Designing a helical minibinder against a Balneolaceae response regulator

The site on this Balneolaceae response regulator posed a problem of mixed chemistry. Methionine, leucine and valine side chains formed a greasy helical surface, with arginines beside it and loops carrying aspartate, lysine, proline and threonine. A binder had to cover nonpolar surface while accommodating charges of both signs.

The target sequence, possibly one domain of the protein, was: MEEVQKGRVLIVEDDMLLSMVEERLIKRLGYEVVGKVTKGVDAIEKEEELNPDIIVMDISLKGDMDGIETMEIIRKKSDVSVIYLSGSGDRYSLERAKKTGFTDFLTKPVTGGDLKGPLNSAMNENDDQVLKSA

The starting binder, 88 residues long with two helices facing the site, was: DDDDESIEEIARLVKKFRRDVHKKADSYIRQVRNRKRRGGDSDSDDELIDELLEIRGLFDDYADYMLEQLREIRRRRRRRRRRRRRRR

Backbone model:
Amino acid sequence: MEEVQKGRVLIVEDDMLLSMVEERLIKRLGYEVVGKVTKGVDAIEKEEELNPDIIVMDISLKGDMDGIETMEIIRKKSDVSVIYLSGSGDRYSLERAKKTGFTDFLTKPVTGGDLKGPLNSAMNENDDQVLKSA
Amino acid sequence: DDDDESIEEIARLVKKFRRDVHKKADSYIRQVRNRKRRGGDSDSDDELIDELLEIRGLFDDYADYMLEQLREIRRRRRRRRRRRRRRR
């Protein structure tokens, strides 16, 4: 009776068109999109509210903070898996992103093929954390 | 008339938004078509292009609907003003 889904995804993307495409592709891959926001401050709020398994995080965001700064704040309280989206291959962004820890770093616009592996890897990371026992 | 001018401004914004969606969708479609991927998955690229085109079409449909609603509102207001003037 209940819909089976592979994981719960929060999308953080300020481009409305790409946000709609990303949502469609992620849903087609079998994931639930639990929220969509365009700004870092809203992403912080929604991560706490929704407890997603994965954040798909655009680095370039509208407002006062970018996606990496947003994750720095989230990381103070959460180990949520993150997949970064970049509009450029800026090496400053990659080095900054590495400090937050991430599952993958992808170049926009992303396809379903681009997302499939990283989404699966993020869920495997989450499962490994749950299965750890002392 | 200030009310009619406000309706026309909203219509201009709807048309501008439609144009902006077209420009973005077409730009992303060009980027996907022009990028070279070693061992690339052309089916995934085609899927992305199809999604971009479908979304562009949805915005065209919404824009057409909104523009028709604005035209009807203006027609109703103009008819009411003409009836009020005749009664005076």

All structures and binding outcomes here were computed, and none was measured in the lab. Each step was made on the running best and compared with it. Target residues are always labelled as such, and all others belong to the binder.

Step 1. The substitutions p.Phe17Ile/p.Arg37Leu replaced a helix 1 ring that rested on target Met16 and a loop arginine that formed a salt bridge with target Asp114. Introduced into this binder, they were a large setback for predicted binding and were dropped. Neither new side chain kept a steady target contact. Leucine cannot pair with a carboxylate, so the lost salt bridge may have mattered, although the two effects were not separated.

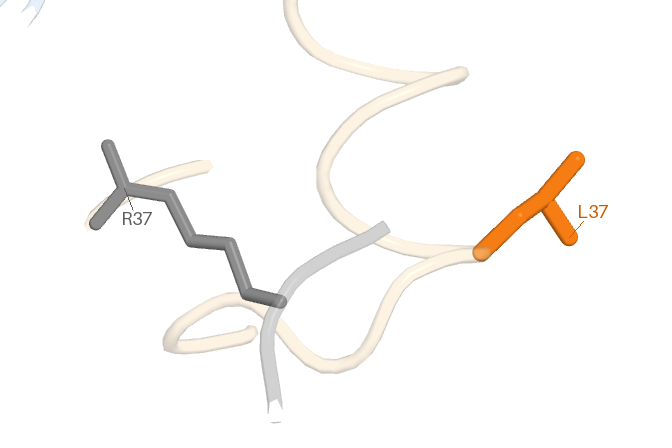
The p.Arg37Leu site, with the old binder laid onto the new pose and no target residue near enough to draw; close-ups show old side chains in gray, new ones in orange and target residues in blue. Here and below, any dashes link polar atoms that lie close in one sampled model; some don't hold up in repeat predictions, and the text doesn't count them.

Step 2. In p.Phe17Tyr/p.Glu54Tyr, tyrosines replaced the ring on target Met16 and a helix 2 glutamate paired with target Arg24. This yielded a binder predicted to grip about as firmly as the running best, which was retained. Tyr17 only grazed target Met16, Tyr54 lay against target Arg24, and Ile55 lost contact with target Val21 and Arg24. Aromatic rings can pack well against arginine, which may have offset the missing charge pair.

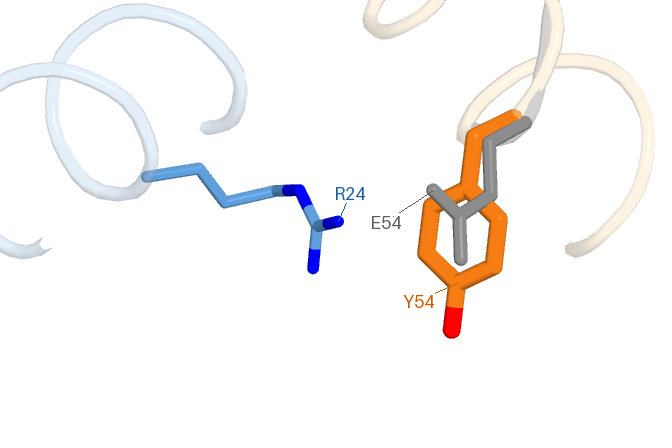
The p.Glu54Tyr substitution beside target Arg24.

Step 3. The pair p.Arg37Met/p.Ile55Trp changed the partner of target Asp114 and a helix 2 isoleucine nestled among target Leu17, Met20, Val21 and Arg24. Against the target, the variant performed worse than the running best in the prediction and was discarded. Met37 found no steady partner, and Trp55 kept the other contacts but lost target Val21. Either the missing charge or the fit of a broad ring in place of a compact side chain could have been responsible.

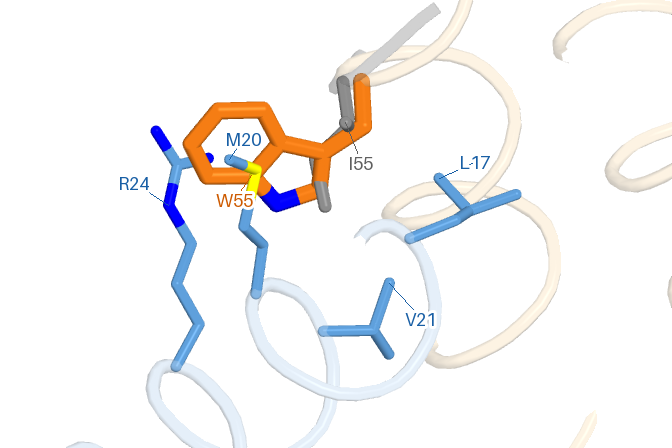
The p.Ile55Trp substitution with target Leu17, Met20, Val21 and Arg24.

Step 4. With p.Lys15Glu/p.Glu51Leu, charge was reversed at a helix 1 position lacking steady target contact and removed from a helix 2 position. Glu51 had touched target Val21 and Arg24 and formed salt bridges with target Arg24 and Arg28. The direction of predicted binding was upward, and this became the running best. Glu15 remained off the interface, while Leu51 packed against target Arg24, Leu25 and Arg28. Arginine has a nonpolar stem beneath its charged tip, and covering those stems and the neighboring leucine plausibly outweighed the salt bridges. A contribution from Glu15 could not be excluded.

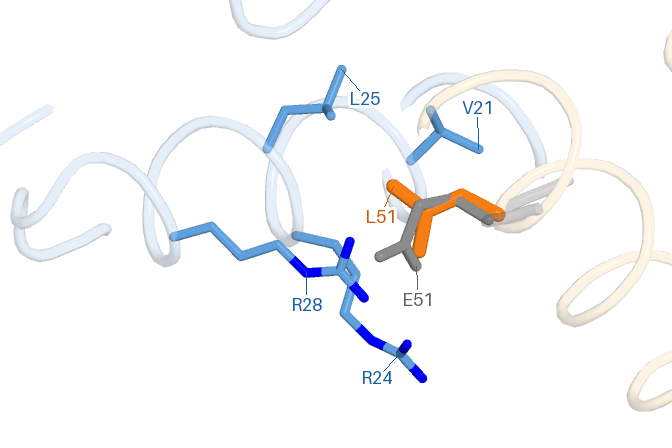
The p.Glu51Leu substitution with target Val21, Arg24, Leu25 and Arg28.

Step 5. The substitutions p.Asp1Ser/p.Glu8Asp altered the amino terminus and early helix 1, where neither residue steadily touched the target. With them, predicted binding held steady, and the running best stayed. Ser1 and Asp8 made no lasting contact either, as suited modest polar changes away from the interface.

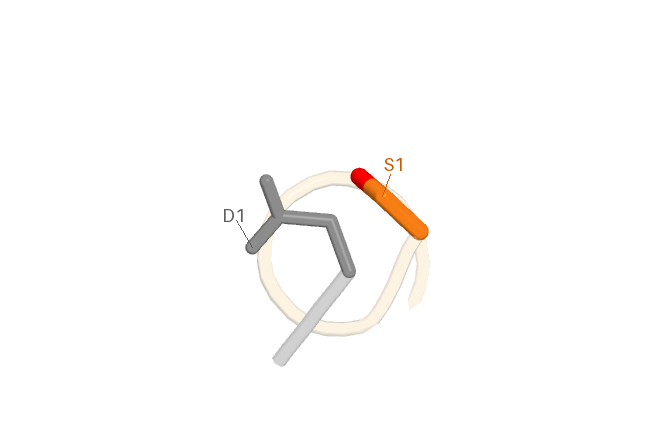
The p.Asp1Ser site, with the old binder laid onto the new pose and no target residue near enough to draw.

Step 6. In p.Tyr28Phe/p.Leu51Ser, a hydroxyl was removed from the helix 1 ring lying on target Leu18, Lys108 and Pro109, and serine replaced the leucine against target Arg24, Leu25 and Arg28. The pair gave a severely compromised predicted affinity and was rejected. The binder could not be placed with confidence, so new contacts were unknown. Serine was probably too small and polar to replace leucine's packing, though the missing hydroxyl may also have counted.

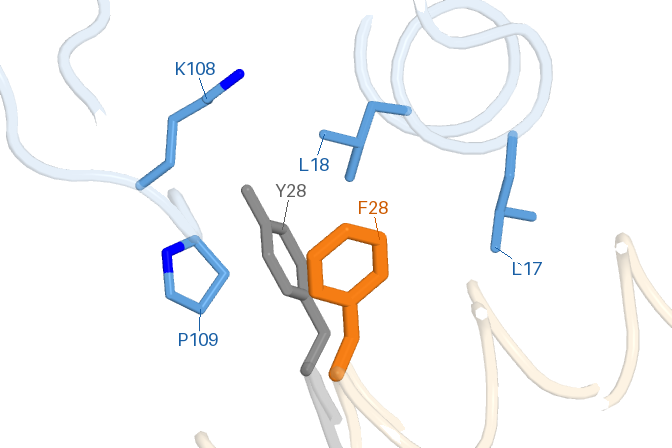
The p.Tyr28Phe substitution with target Leu17, Leu18, Lys108 and Pro109.

Step 7. Both substitutions in p.Leu52Tyr/p.Phe59Leu fell on helix 2, where Leu52 touched target Leu17 and Val21, and Phe59 covered target Met16, Leu17 and Met20. Together they were a neutral change for predicted binding and were not adopted. Tyr52 additionally reached target Leu18, while Leu59 kept only the methionines. Elsewhere, Lys24 lost target Leu17 and Tyr28 lost target Pro109, so gains and losses may have cancelled.

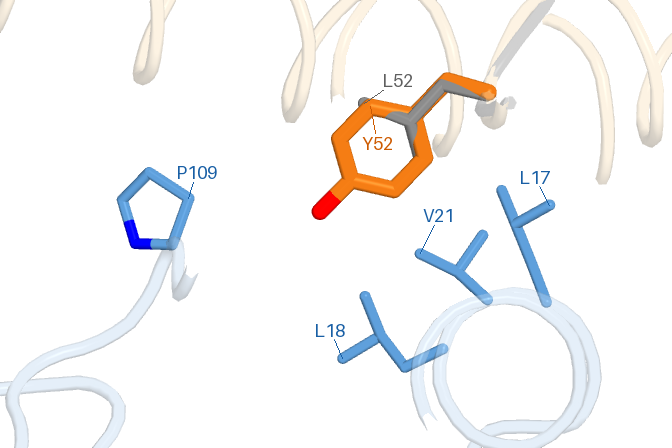
The p.Leu52Tyr substitution with target Leu17, Leu18, Val21 and Pro109.

Step 8. The pair p.Tyr28Phe/p.Asp45Asn changed the tyrosine on target Leu18, Lys108 and Pro109 and a helix 2 aspartate that brushed target Thr111. It yielded a binder expected to grip less firmly than the running best and was set aside. Asn45 still only brushed target Thr111, but Phe28 contacted target Leu17 and Leu18 and left the loop residues. This suggested that the hydroxyl helped position the ring, although the lost charge at position 45 remained another explanation.

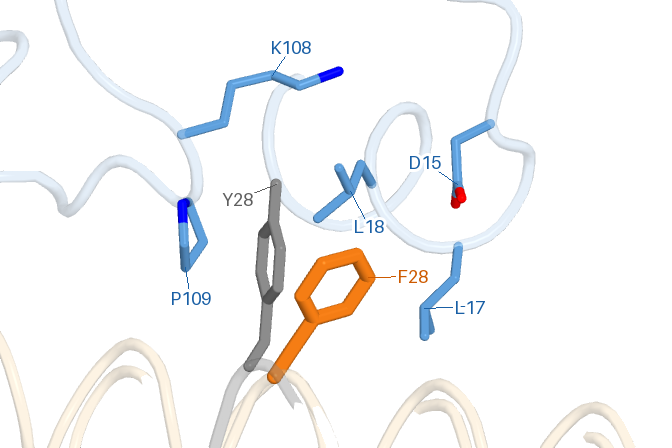
The p.Tyr28Phe substitution with target Asp15, Leu17, Leu18, Lys108 and Pro109.

Step 9. In p.Lys24Ile/p.Leu48Ala, shorter side chains replaced a helix 1 lysine lying along target Asp15, Leu17 and Leu18 and a helix 2 leucine on target Pro109 and Thr111. The variant was predicted to perform worse than the running best and was not kept. Ile24 lost target Leu17 and Ala48 lost target Pro109. Ser44 also came away from target Thr111, and Leu52 from target Leu17. Thinner packing was a likely cause, perhaps with the loss of a positive charge near target Asp15.

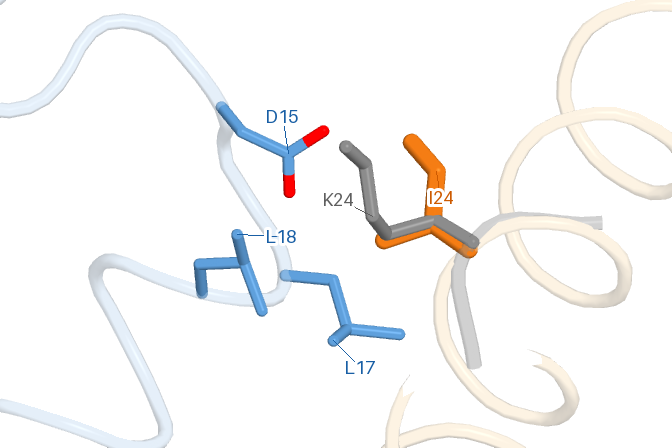
The p.Lys24Ile substitution with target Asp15, Leu17 and Leu18.

Step 10. The substitutions p.Phe17Gly/p.Glu54Asp removed the ring on target Met16 and shortened the acid paired with target Arg24. Predicted binding showed no clear movement in either direction, and the running best stood. Gly17 had no steady contact and Asp54 scarcely reached target Arg24, while Arg37 regained a salt bridge with target Asp114 that the running best lacked. Both original contacts appeared dispensable, though the regained bridge may have compensated.

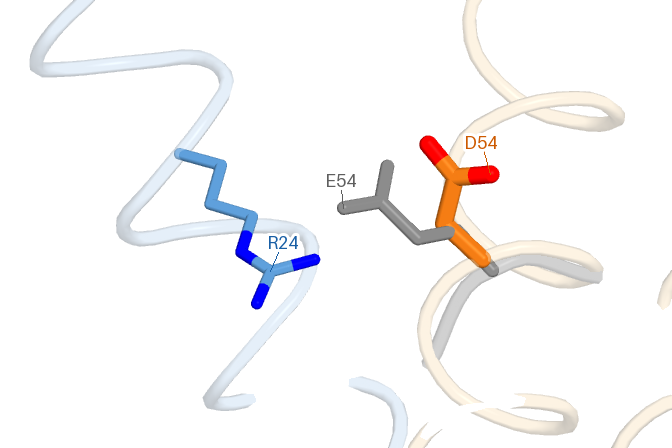
The p.Glu54Asp substitution beside target Arg24.

Step 11. The pair p.Glu47Ser/p.Glu54Val removed two helix 2 acids. Glu47 had touched target Leu25 and paired with target Arg28, and Glu54 had paired with target Arg24. With these substitutions, predicted binding weakened sharply, and they were dropped. No reliable arrangement of the complex emerged. Since position 54 had tolerated tyrosine and aspartate, suspicion fell on losing Glu47 or both acids together, although valine's poor fit to helices could have contributed.

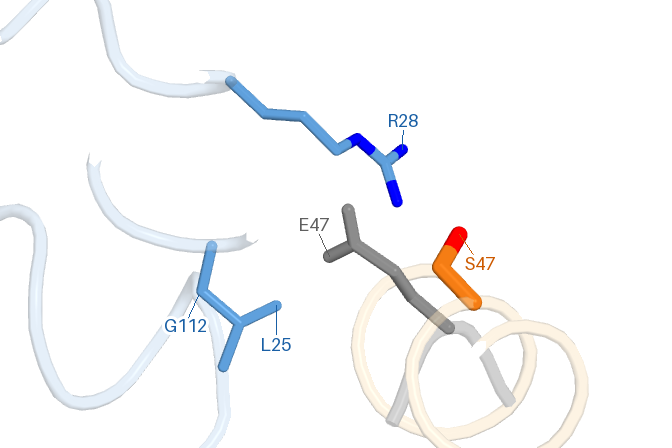
The p.Glu47Ser substitution with target Leu25, Arg28 and Gly112.

Step 12. In p.Val21Tyr/p.Leu51Phe, rings replaced a helix 1 valine that grazed target Leu17 and the leucine against target Arg24, Leu25 and Arg28. The resulting affinity was predicted to be badly compromised, and the running best was unchanged. The binder's placement was too uncertain for contacts to be read. Crowding by either ring was plausible but unproven.

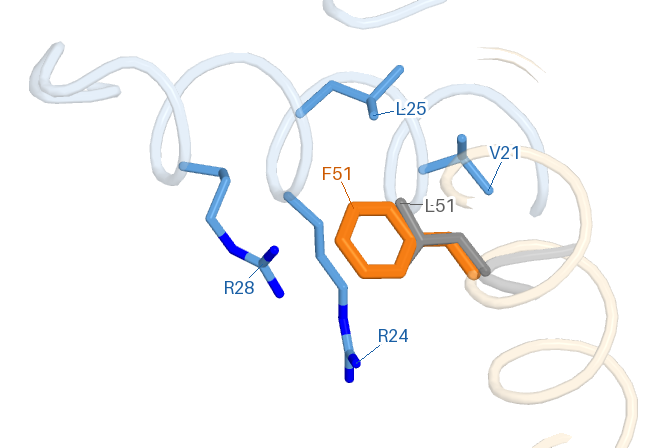
The p.Leu51Phe substitution with target Val21, Arg24, Leu25 and Arg28.

Step 13. The helix 1 substitutions p.Phe17Leu/p.Ala25Tyr changed the ring on target Met16 and an alanine just within reach of target Leu17. They were a large setback for predicted binding and were discarded. Leu17 of the binder had no steady contact. Tyr25 packed on target Leu17 and hydrogen-bonded to its backbone, and Val21 gained contact with the same residue. However, Leu52 and Ile55 lost target Leu17, and Glu47 lost target Leu25. Because even glycine had been tolerated at position 17, the likelier cause was the bulky tyrosine displacing helix 2.

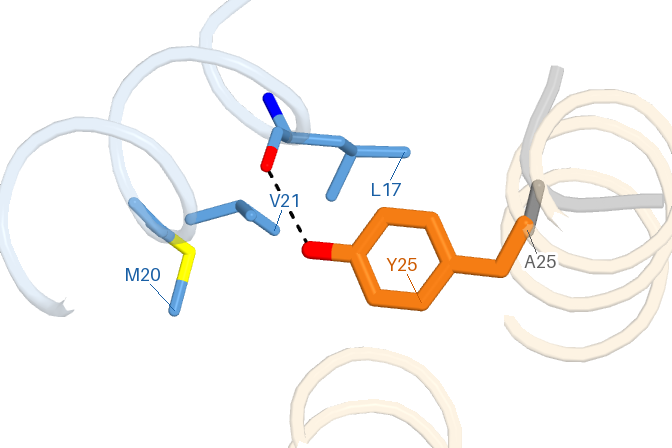
The p.Ala25Tyr substitution with target Leu17, Met20 and Val21.

Step 14. The pair p.Leu51Arg/p.Leu52Phe replaced adjacent leucines, the first against target Arg24, Leu25 and Arg28, the second against target Leu17 and Val21. It yielded a binder predicted to grip less firmly and was not carried forward. Arg51 touched target Val21 but brought positive charge close to target Arg28. Phe52 contacted target Leu18, Val21 and Pro109, while Tyr28 lost target Pro109 and Glu47 lost target Leu25. As position 52 had accepted a ring before, repulsion and lost packing at position 51 seemed the stronger explanation.

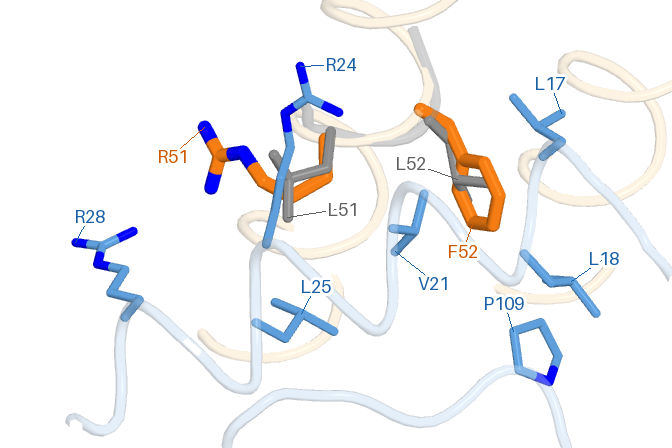
The p.Leu51Arg/p.Leu52Phe substitutions with target Leu17, Leu18, Val21, Arg24, Leu25, Arg28 and Pro109.

Step 15. In p.Ser44Asp/p.Phe59Leu, the helix 2 serine being replaced had touched target Thr111 and hydrogen-bonded to the backbone of target Gly113. The phenylalanine had covered target Met16, Leu17 and Met20. This variant performed better in the prediction and became the running best. Asp44 kept target Thr111 but lost the hydrogen bond, and Leu59 kept all of the ring's partners. The contacts did not explain the gain. Leu59 had been part of a neutral pair in step 7, but neither substitution was tested alone.

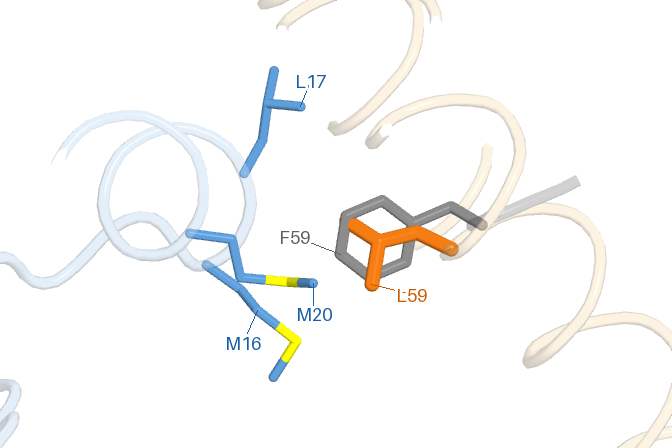
The p.Phe59Leu substitution with target Met16, Leu17 and Met20.

Step 16. The pair p.Asp1Ser/p.Lys24His changed the terminal aspartate, which had no steady contact, and the lysine along target Asp15, Leu17 and Leu18. The direction of predicted binding was downward, so the running best remained. Ser1 stayed off the interface, and His24 hydrogen-bonded to target Asp15 but lost both leucines. Ser1 had appeared harmless in step 5, which pointed to histidine. As with isoleucine, a shorter side chain probably could not match lysine's combination of nonpolar reach and charge.

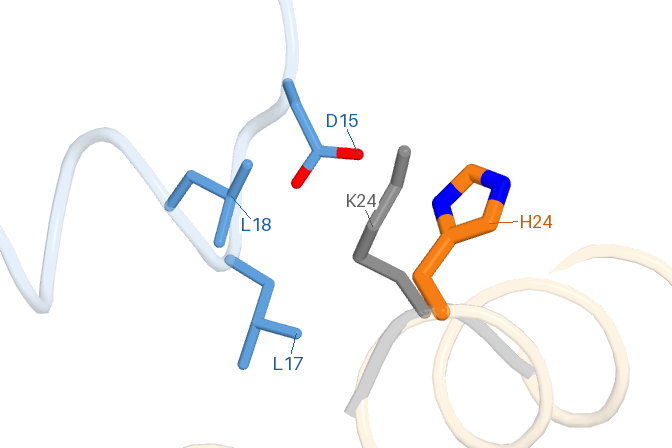
The p.Lys24His substitution with target Asp15, Leu17 and Leu18.

Step 17. The helix 1 substitutions p.Ala25Val/p.Gln31Ile replaced the alanine grazing target Leu17 and a glutamine resting on target Pro109. With them, predicted binding held steady, and they were not adopted. Val25 packed against target Leu17 and Ile31 kept target Pro109. Lys24 gained a salt bridge to target Asp15, and Tyr28 gained packing and a hydrogen bond there. These gains may have been offset as Lys24 lost target Leu18, Tyr28 lost target Lys108, and Val32 lost target Pro109.

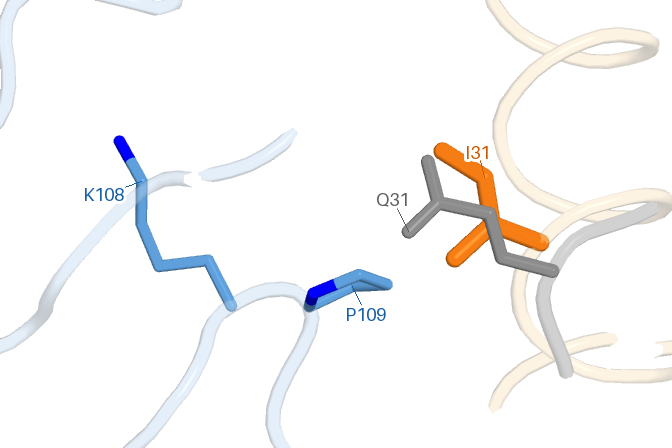
The p.Gln31Ile substitution with target Lys108 and Pro109.

The overall best design came from step 15 and carried p.Lys15Glu/p.Ser44Asp/p.Glu51Leu/p.Phe59Leu. It had a confidently modelled interface and was predicted to bind better than the start.

Its sequence was: DDDDESIEEIARLVEKFRRDVHKKADSYIRQVRNRKRRGGDSDDDDELIDLLLEIRGLLDDYADYMLEQLREIRRRRRRRRRRRRRRR

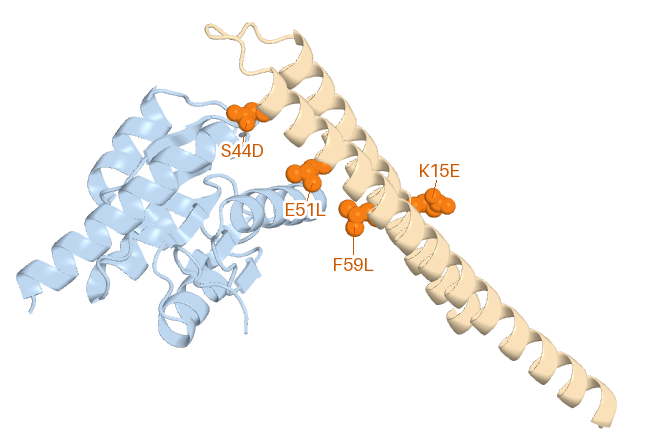
The whole final complex, with the target in pale blue, the binder in pale orange and side chains that differ from the start as orange spheres.

Although substitutions always came in pairs, the predictions broadly favored medium-sized aliphatic side chains along helix 2. Leu51 lay against target Val21, Arg24, Leu25 and Arg28, while Leu52, Ile55 and Leu59 together covered target Met16, Leu17, Met20 and Val21. Acids suited the flanks, with Glu47 paired to target Arg28 and the more replaceable Glu54 to target Arg24. On helix 1, the predictions favored a long, charged Lys24 across target Asp15, Leu17 and Leu18, and tyrosine at position 28 against target Leu18, Lys108 and Pro109. Gln31, Val32, Arg35, Asp44 and Leu48 completed the contact with the target loop at Pro109 and Thr111, while Phe17 appeared optional.

The predictions disfavored variants with serine, phenylalanine or arginine at position 51, bulky rings at 21, 25 or 55, shorter side chains at 24 or 48, phenylalanine at 28, nonpolar replacements for Arg37, or loss of both acids facing the target arginines. Overall, they favored close nonpolar packing without crowding, bordered by complementary charge.